The target is a plasmid stabilization protein from Myxococcota.

Target sequence: MRVVVLDEADAELTAAADWYEQEREGLGDDLLAETDRVLNAIASSPTTWPLVPGSKVVRRFLFTRFPYVAYFVIRDEHALVLAFGHTSRRPGYWRNRLK

Starting nanobody, numbered sequentially along the chain: QVQLVETGGGLVQPGGSLRLSCTASGFTFSDYNMRWVRQAPGKGLEWLSGINSGGSATTYADSVKGRFTISRDNAKNTLYLQMNSLQPDDTAVYFCAAYPSYSVWTPGGSNLKHYWGQGTQVTVSS

This is the structural model for those sequences.
Amino acid sequence: MRVVVLDEADAELTAAADWYEQEREGLGDDLLAETDRVLNAIASSPTTWPLVPGSKVVRRFLFTRFPYVAYFVIRDEHALVLAFGHTSRRPGYWRNRLK
Amino acid sequence: QVQLVETGGGLVQPGGSLRLSCTASGFTFSDYNMRWVRQAPGKGLEWLSGINSGGSATTYADSVKGRFTISRDNAKNTLYLQMNSLQPDDTAVYFCAAYPSYSVWTPGGSNLKHYWGQGTQVTVSS
């Protein structure tokens, strides 16, 4: 399945990668590498990942090495990634990205 | 071939200013997030600043926040770093780097291609 990442989600990921790179050389690139694995997993099996509690449509994919979550929905022809959020962020802060 | 070429380095007195440029060729510049990184003599790489592909979001390391300003001109395929209030500690080789925006991500991992410039020397001394 095709994957589309919203600009707001890309901006969050970019800021996170920049922050980790400031903490240690190469750590931001490690985040981006895990992001590629996450997006490939969503593309391969989009419906196998858990729904966000209280949502009928938004799914979540937890990162393994970083405290981040990919939030996405399934559309007719693609998975739409709404957000890459730090686990400490307010639940559902991305809801207005659904339209 | 892909190139990132930094210019604008040189010798400057403490308290002075420089503007670095990074001109890109061989790839679609507007599909790439950009960063500035420096390496002081005998030290590792230090990330300084980042800017997203559209130019709407910028980030700064605490060590340069308020003194350095990142910007880009996608029509000219050029990234900039305005450096003010330079101190001897800012003496380093300055690199620009590019990595793909995830808004253009495709399966297969090719989105991890990163490009680096060759660097430009900045020396801050009396």

All structures and effects on binding described here are computed estimates, not measurements.

## Asn33Tyr

Predicted binding improved greatly with Asn33Tyr, which became the reference. In CDR1, the asparagine had hydrogen-bonded to target Thr14, whereas the tyrosine packed against both Thr14 and Leu32, probably because its ring could reach more nonpolar surface. Binder Arg35 also gained a salt bridge to target Asp18 and a hydrogen bond to the Ala17 backbone.

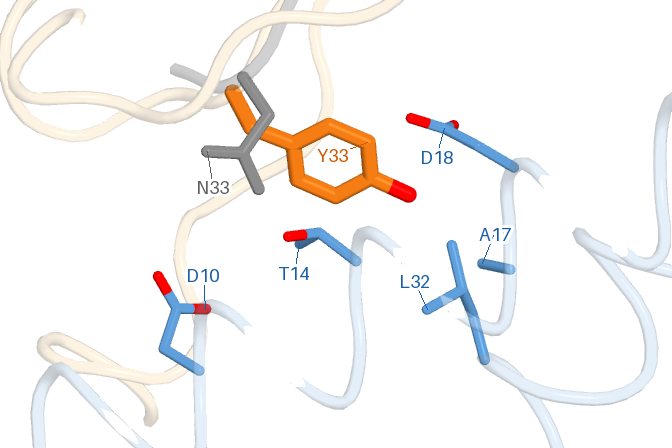
Asn33Tyr, with the old side chain in gray, the new in orange, and target residues including Thr14 and Leu32 in blue. These views use one predicted model apiece and draw its polar contacts as dashes; the text goes by what most predictions agree on, which may be fewer bonds.

## Tyr102Glu

For the Tyr102Glu variant, the modelled interface was far worse. This CDR3 tyrosine had lain against target Val5, Leu13, Leu32, Thr35 and Leu39, hydrogen-bonding to Asp36 and the Leu32 backbone. Glutamate gave no reliable pose, presumably because a carboxylate is costly to bury in a hydrophobic patch flanked by aspartates.

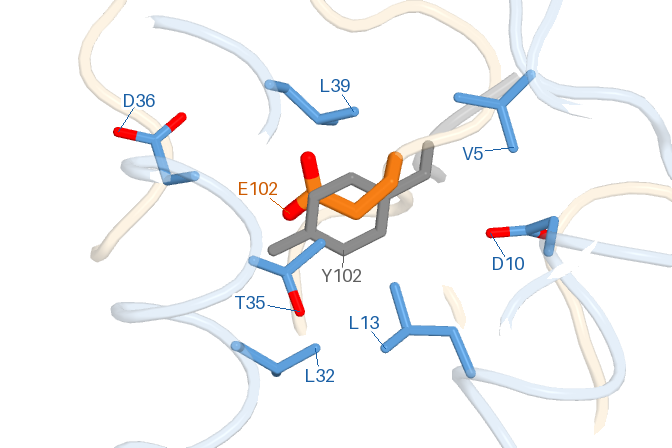
Tyr102Glu among target Leu13, Leu32, Asp36 and Leu39.

## Tyr102Leu

On its own, Tyr102Leu was predicted to bind less tightly than the reference. Leucine still met target Val5, Leu13 and Thr35 and reached Phe84, but gave up Leu32, Asp36 and Leu39. Hydrophobic bulk seemed to replace only part of what the ring and its hydroxyl had supplied.

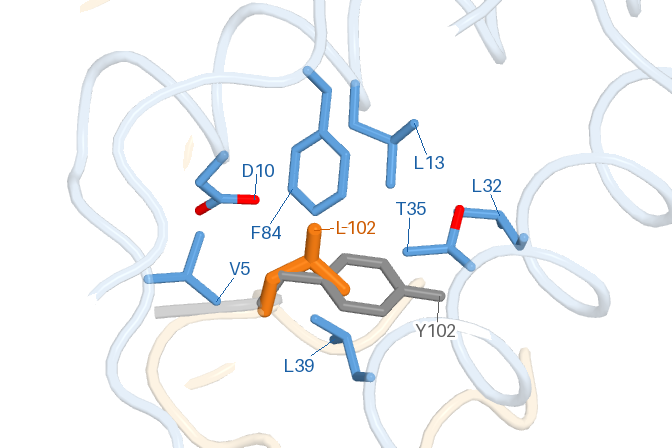
Tyr102Leu with target Val5, Leu13, Thr35 and Phe84.

## Tyr33Thr

Computed binding worsened with Tyr33Thr. The shorter CDR1 side chain kept target Thr14 but lost Leu32, and binder Thr59 stopped packing against target Asp18. This supported the idea that the tyrosine's reach mattered.

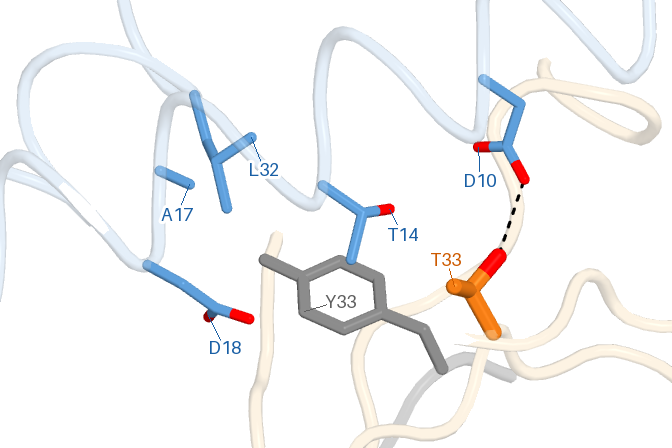
Tyr33Thr beside target Thr14, Asp18 and Leu32.

## Pro107Met

With Pro107Met, the interface was expected to bind about as well as before, and the reference kept its proline. Either residue at this CDR3 position rested against target Ala43, so the longer methionine found no new partner.

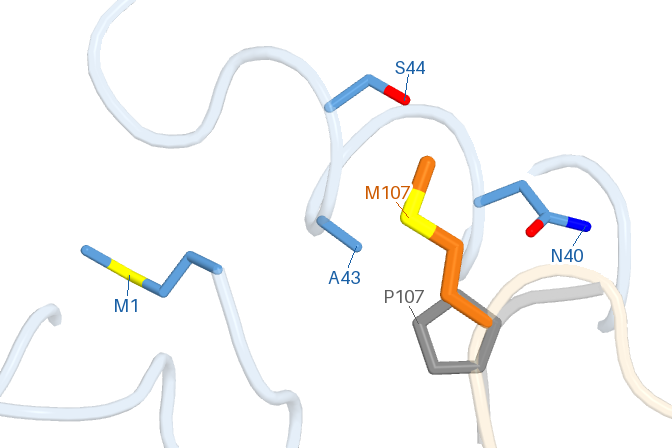
Pro107Met near target Asn40, Ala43 and Ser44.

## Arg35Gln

Taken alone, Arg35Gln was predicted to bind far less tightly. The CDR1 arginine had formed salt bridges with target Asp18 and Asp29 and lain against Glu21. The variant could not be placed with confidence, suggesting that a neutral amide was a poor substitute for positive charge among these acids.

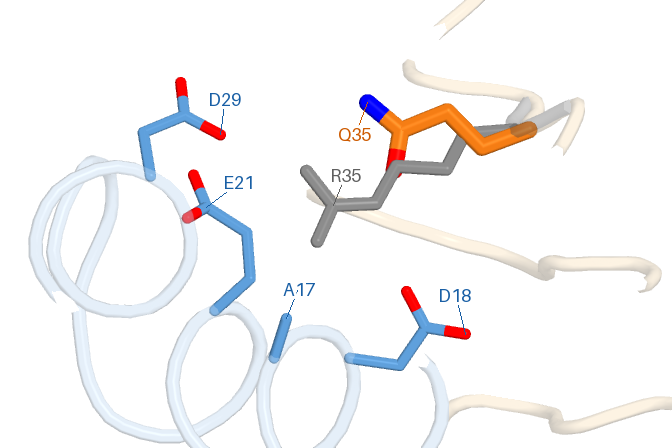
Arg35Gln laid onto the reference pose, with target Asp18, Glu21 and Asp29.

## Gly50Arg

Modelled binding fell sharply with Gly50Arg. The CDR2 glycine had only grazed target Asp18, and the variant had no dependable pose. Although the charge looked complementary, there was probably no room for so large a side chain.

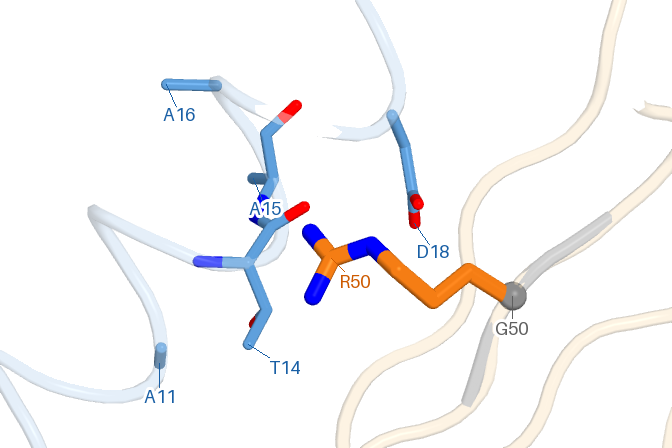
Gly50Arg superimposed on the reference pose, near target Thr14, Ala15 and Asp18.

## Trp105Tyr

The Trp105Tyr variant had a much poorer predicted interface. In CDR3, tryptophan had covered target Val3, Leu39 and Asn40 and hydrogen-bonded to Asp36. Tyrosine kept Leu39 and bonded to Asn40, but lost Val3 and Asp36; the smaller ring apparently could not span the same surface.

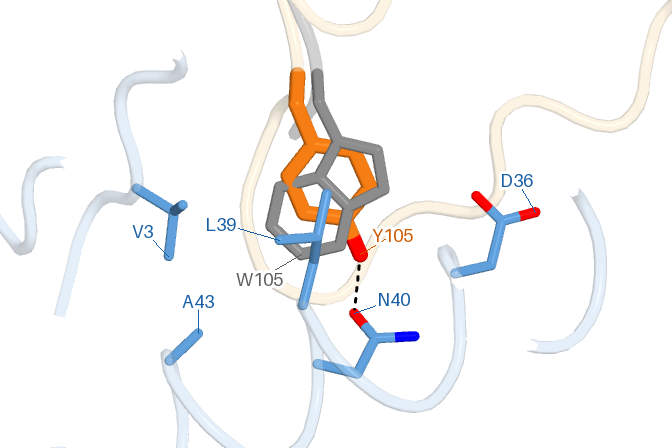
Trp105Tyr against target Val3, Asp36, Leu39 and Asn40.

## Tyr33Lys and Thr59Tyr

Together, Tyr33Lys and Thr59Tyr were expected to weaken binding greatly. Lysine made a salt bridge to target Asp10 but abandoned Leu32. In CDR2, threonine had touched target Ala15 and hydrogen-bonded to Asp18, while its replacement found no lasting partner. The pose shifted, and binder Arg35 lost target Asp29. Neither mutation could be blamed separately.

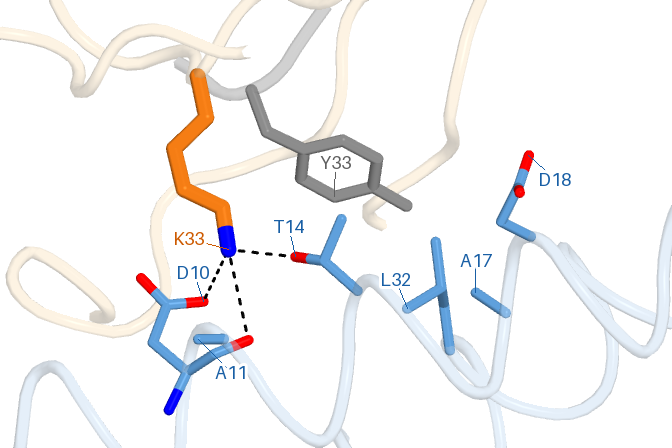
Tyr33Lys with target Asp10, Thr14 and Leu32.

## Trp105Ile

Predicted binding worsened greatly with Trp105Ile, and no convincing pose emerged. Isoleucine is hydrophobic, but lacks both the broad face that had covered target Val3 and Leu39 and a side-chain donor for Asp36. Nonpolar character alone seemed insufficient.

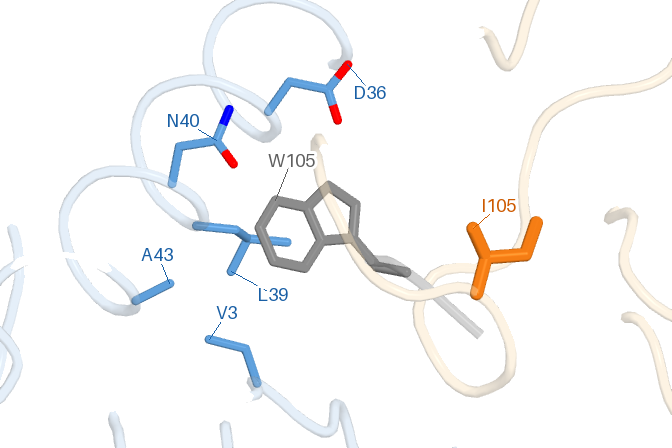
Trp105Ile near target Val3, Asp36 and Leu39.

## Arg35Gln and Tyr102Arg

For the variant combining Arg35Gln and Tyr102Arg, the computed interface was far worse, and its pose uncertain. Arg35Gln had already been very damaging alone, so the cost of putting arginine among the target's leucines could not be separated out.

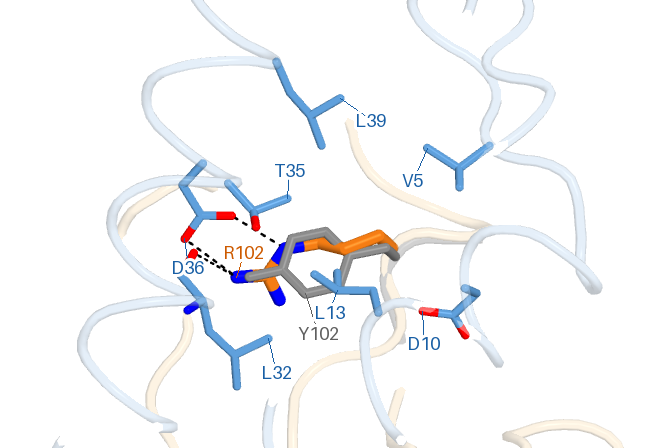
Tyr102Arg amid target Leu13, Leu32, Asp36 and Leu39.

## Asn111Arg

By itself, Asn111Arg was predicted to bind less tightly than the reference. The CDR3 asparagine had merely brushed target Asp36. Arginine added a salt bridge to target Asp10, a hydrogen bond to Thr14 and packing against Leu32, while its backbone bonded to Asp36. These apparent gains did not explain the decline.

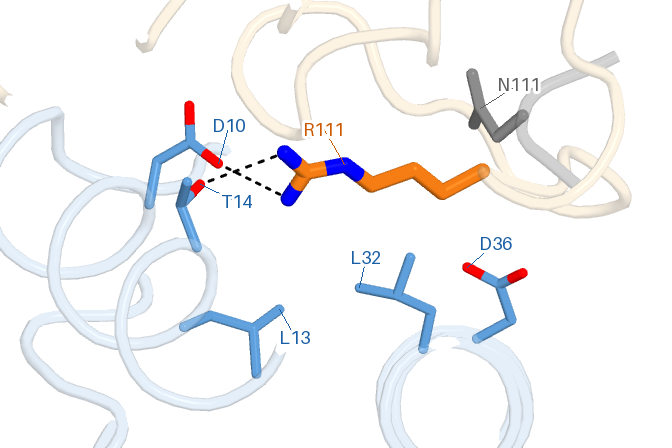
Asn111Arg with target Asp10, Thr14, Leu32 and Asp36.

## Arg35Asp

Modelled binding dropped steeply with Arg35Asp, leaving no trustworthy pose. Reversing the charge removed the partner of target Asp18 and Asp29 and probably introduced repulsion as well.

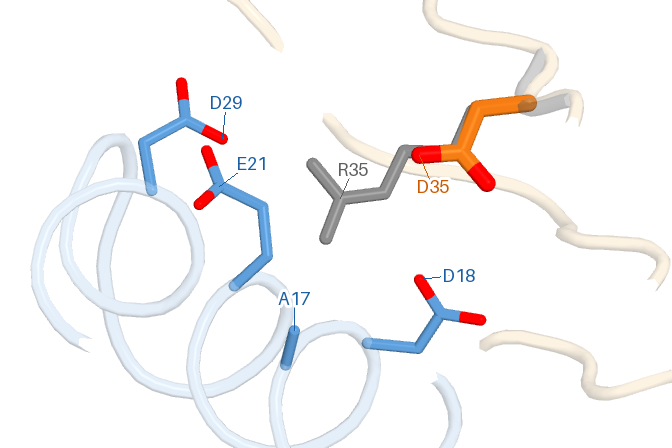
Arg35Asp overlaid on the reference pose, beside target Asp18, Glu21 and Asp29.

## Arg35Asn

The interface of the Arg35Asn variant was predicted to be far weaker, and its geometry remained unsettled. As with glutamine, simply removing the long, positive side chain from the target's acidic patch appeared enough to do the damage.

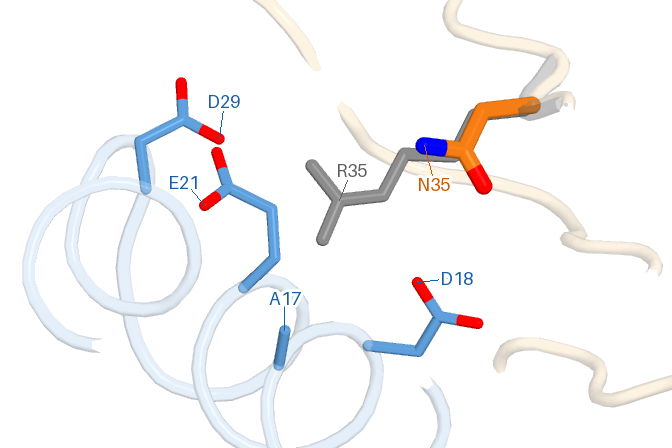
Arg35Asn set onto the reference pose, with target Ala17, Asp18 and Asp29.

## Thr59Val and Trp105Gln

As a pair, Thr59Val and Trp105Gln were expected to make binding much looser. No reliable pose was found. Valine lacks the hydroxyl that had bonded to target Asp18, and glutamine lacks the ring that had covered Val3 and Leu39. The earlier replacements of binder Trp105 made it the likelier culprit, though valine was never tested alone.

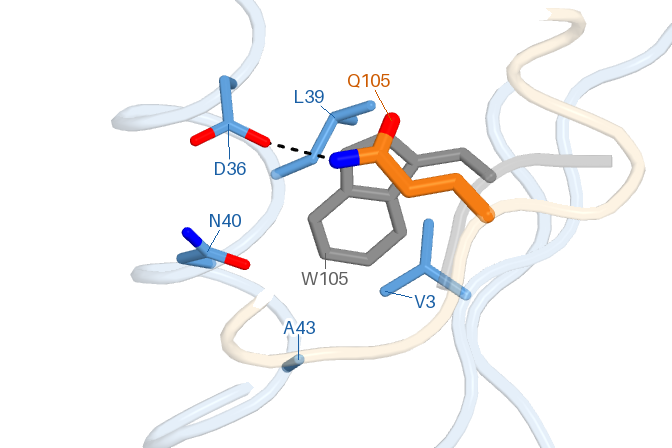
Trp105Gln beside target Val3, Leu39 and Asn40.

## Arg35Lys and Leu112Ser

Predicted binding improved with Arg35Lys and Leu112Ser, and both joined Asn33Tyr in the reference. Lysine kept the positive charge but only the salt bridge to target Asp29. In CDR3, leucine had scarcely reached target Ala33 and Asp36, whereas serine settled against Leu32 and Ala33 and hydrogen-bonded to Asp36 through both backbone and side chain. The small polar residue may have let the loop sit closer, but the credit belonged to the pair.

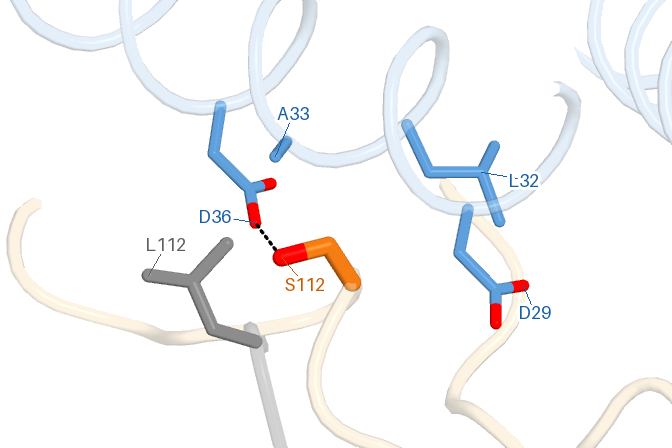
Leu112Ser with target Leu32, Ala33 and Asp36.

## Tyr102Val and Ser103Arg

With Tyr102Val and Ser103Arg, the modelled interface was much worse than that of the new reference. Valine retained some hydrophobic packing but lost target Leu32, Thr35 and Asp36. Next door in CDR3, arginine turned serine's hydrogen bond to target Asp7 into a salt bridge, which did not rescue the combination.

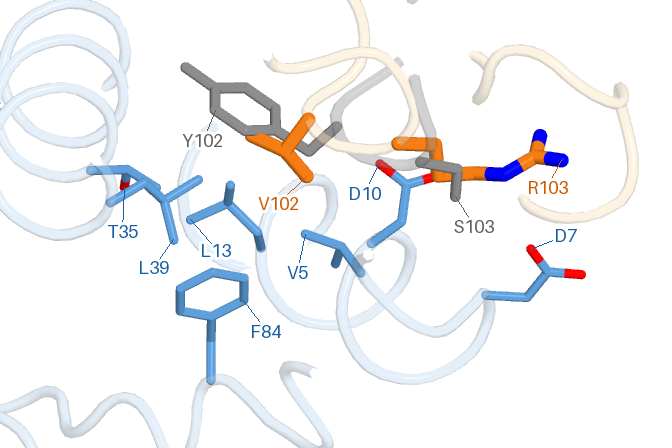
Tyr102Val and Ser103Arg near target Val5, Asp7, Asp10 and Leu13.

## Tyr99Arg

As a single mutation, Tyr99Arg was predicted to tighten binding, and it was carried forward. The CDR3 tyrosine had packed against target Thr14 and Leu32; arginine kept Leu32 and hydrogen-bonded to Thr14. Binder Ala61 gained contact with target Gln22, although binder Lys35 and His114 lost their bonds to target Asp29. The added positive charge may also have suited this acidic face.

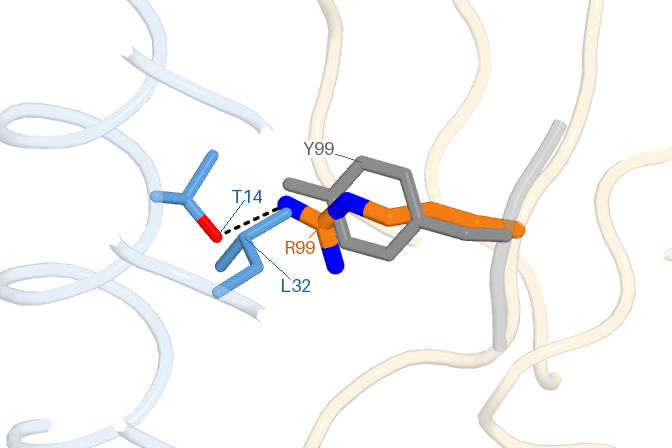
Tyr99Arg beside target Thr14 and Leu32.

## Tyr102Val

Computed binding worsened greatly with Tyr102Val. Valine touched target Val5, Asp10 and Leu13 but lost Leu32, Thr35, Asp36 and Leu39, and binder Arg99 and Ser103 lost their hydrogen bonds to the target. Now isolated, the mutation suggested that valine was too short to fill this site.

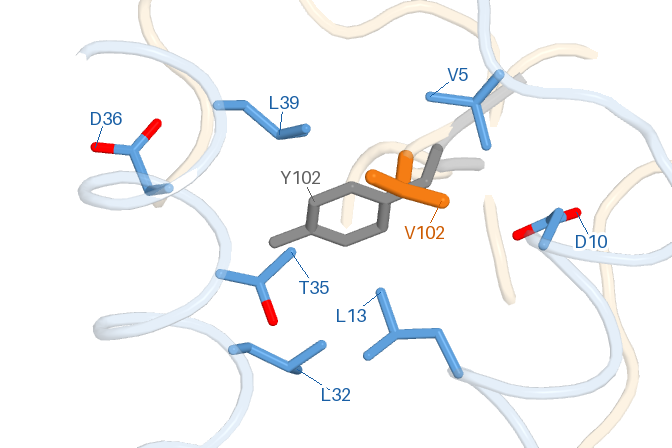
Tyr102Val among target Val5, Leu13, Leu32 and Asp36.

## The final design

The best design carried Asn33Tyr, Arg35Lys, Tyr99Arg and Leu112Ser. Its interface was modelled with confidence, and it was predicted to bind far better than the starting nanobody.

Final sequence: QVQLVETGGGLVQPGGSLRLSCTASGFTFSDYYMKWVRQAPGKGLEWLSGINSGGSATTYADSVKGRFTISRDNAKNTLYLQMNSLQPDDTAVYFCAARPSYSVWTPGGSNSKHYWGQGTQVTVSS

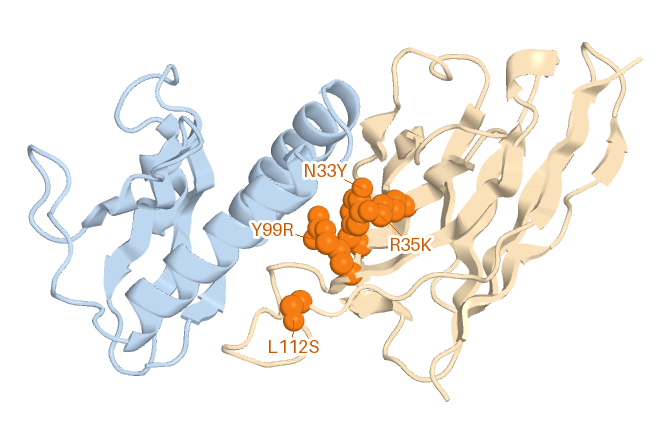
The final complex, with the target in pale blue, the binder in pale orange and the mutated side chains as orange spheres.

## What this target wants

The predictions favored large aromatic side chains on the nonpolar parts of an otherwise acidic, helical face. Binder Tyr102 and Trp105 appeared to anchor the interface, each combining hydrophobic packing with a hydrogen bond to target Asp36, and every replacement fared worse. Binder Tyr33, which finished against target Thr14 and Asp18, outperformed both asparagine and threonine.

Around those rings, the models favored positive charge and hydrogen-bond donors in the binder: arginine at 99, and arginine or lysine at 35, the lysine tested only alongside serine at 112. Position 35 ended without its salt bridge, so overall charge may have mattered more than any one pairing. Binder Thr59, Ser101 and Ser103 bonded to target aspartates, while framework Trp47 lay against target Asp18, Glu21 and Gln22.

The predictions argued against shrinking the aromatic anchors, placing a neutral amide or an acid at binder position 35, and adding arginine merely because the target is acidic: at positions 50 and 111, it weakened expected binding.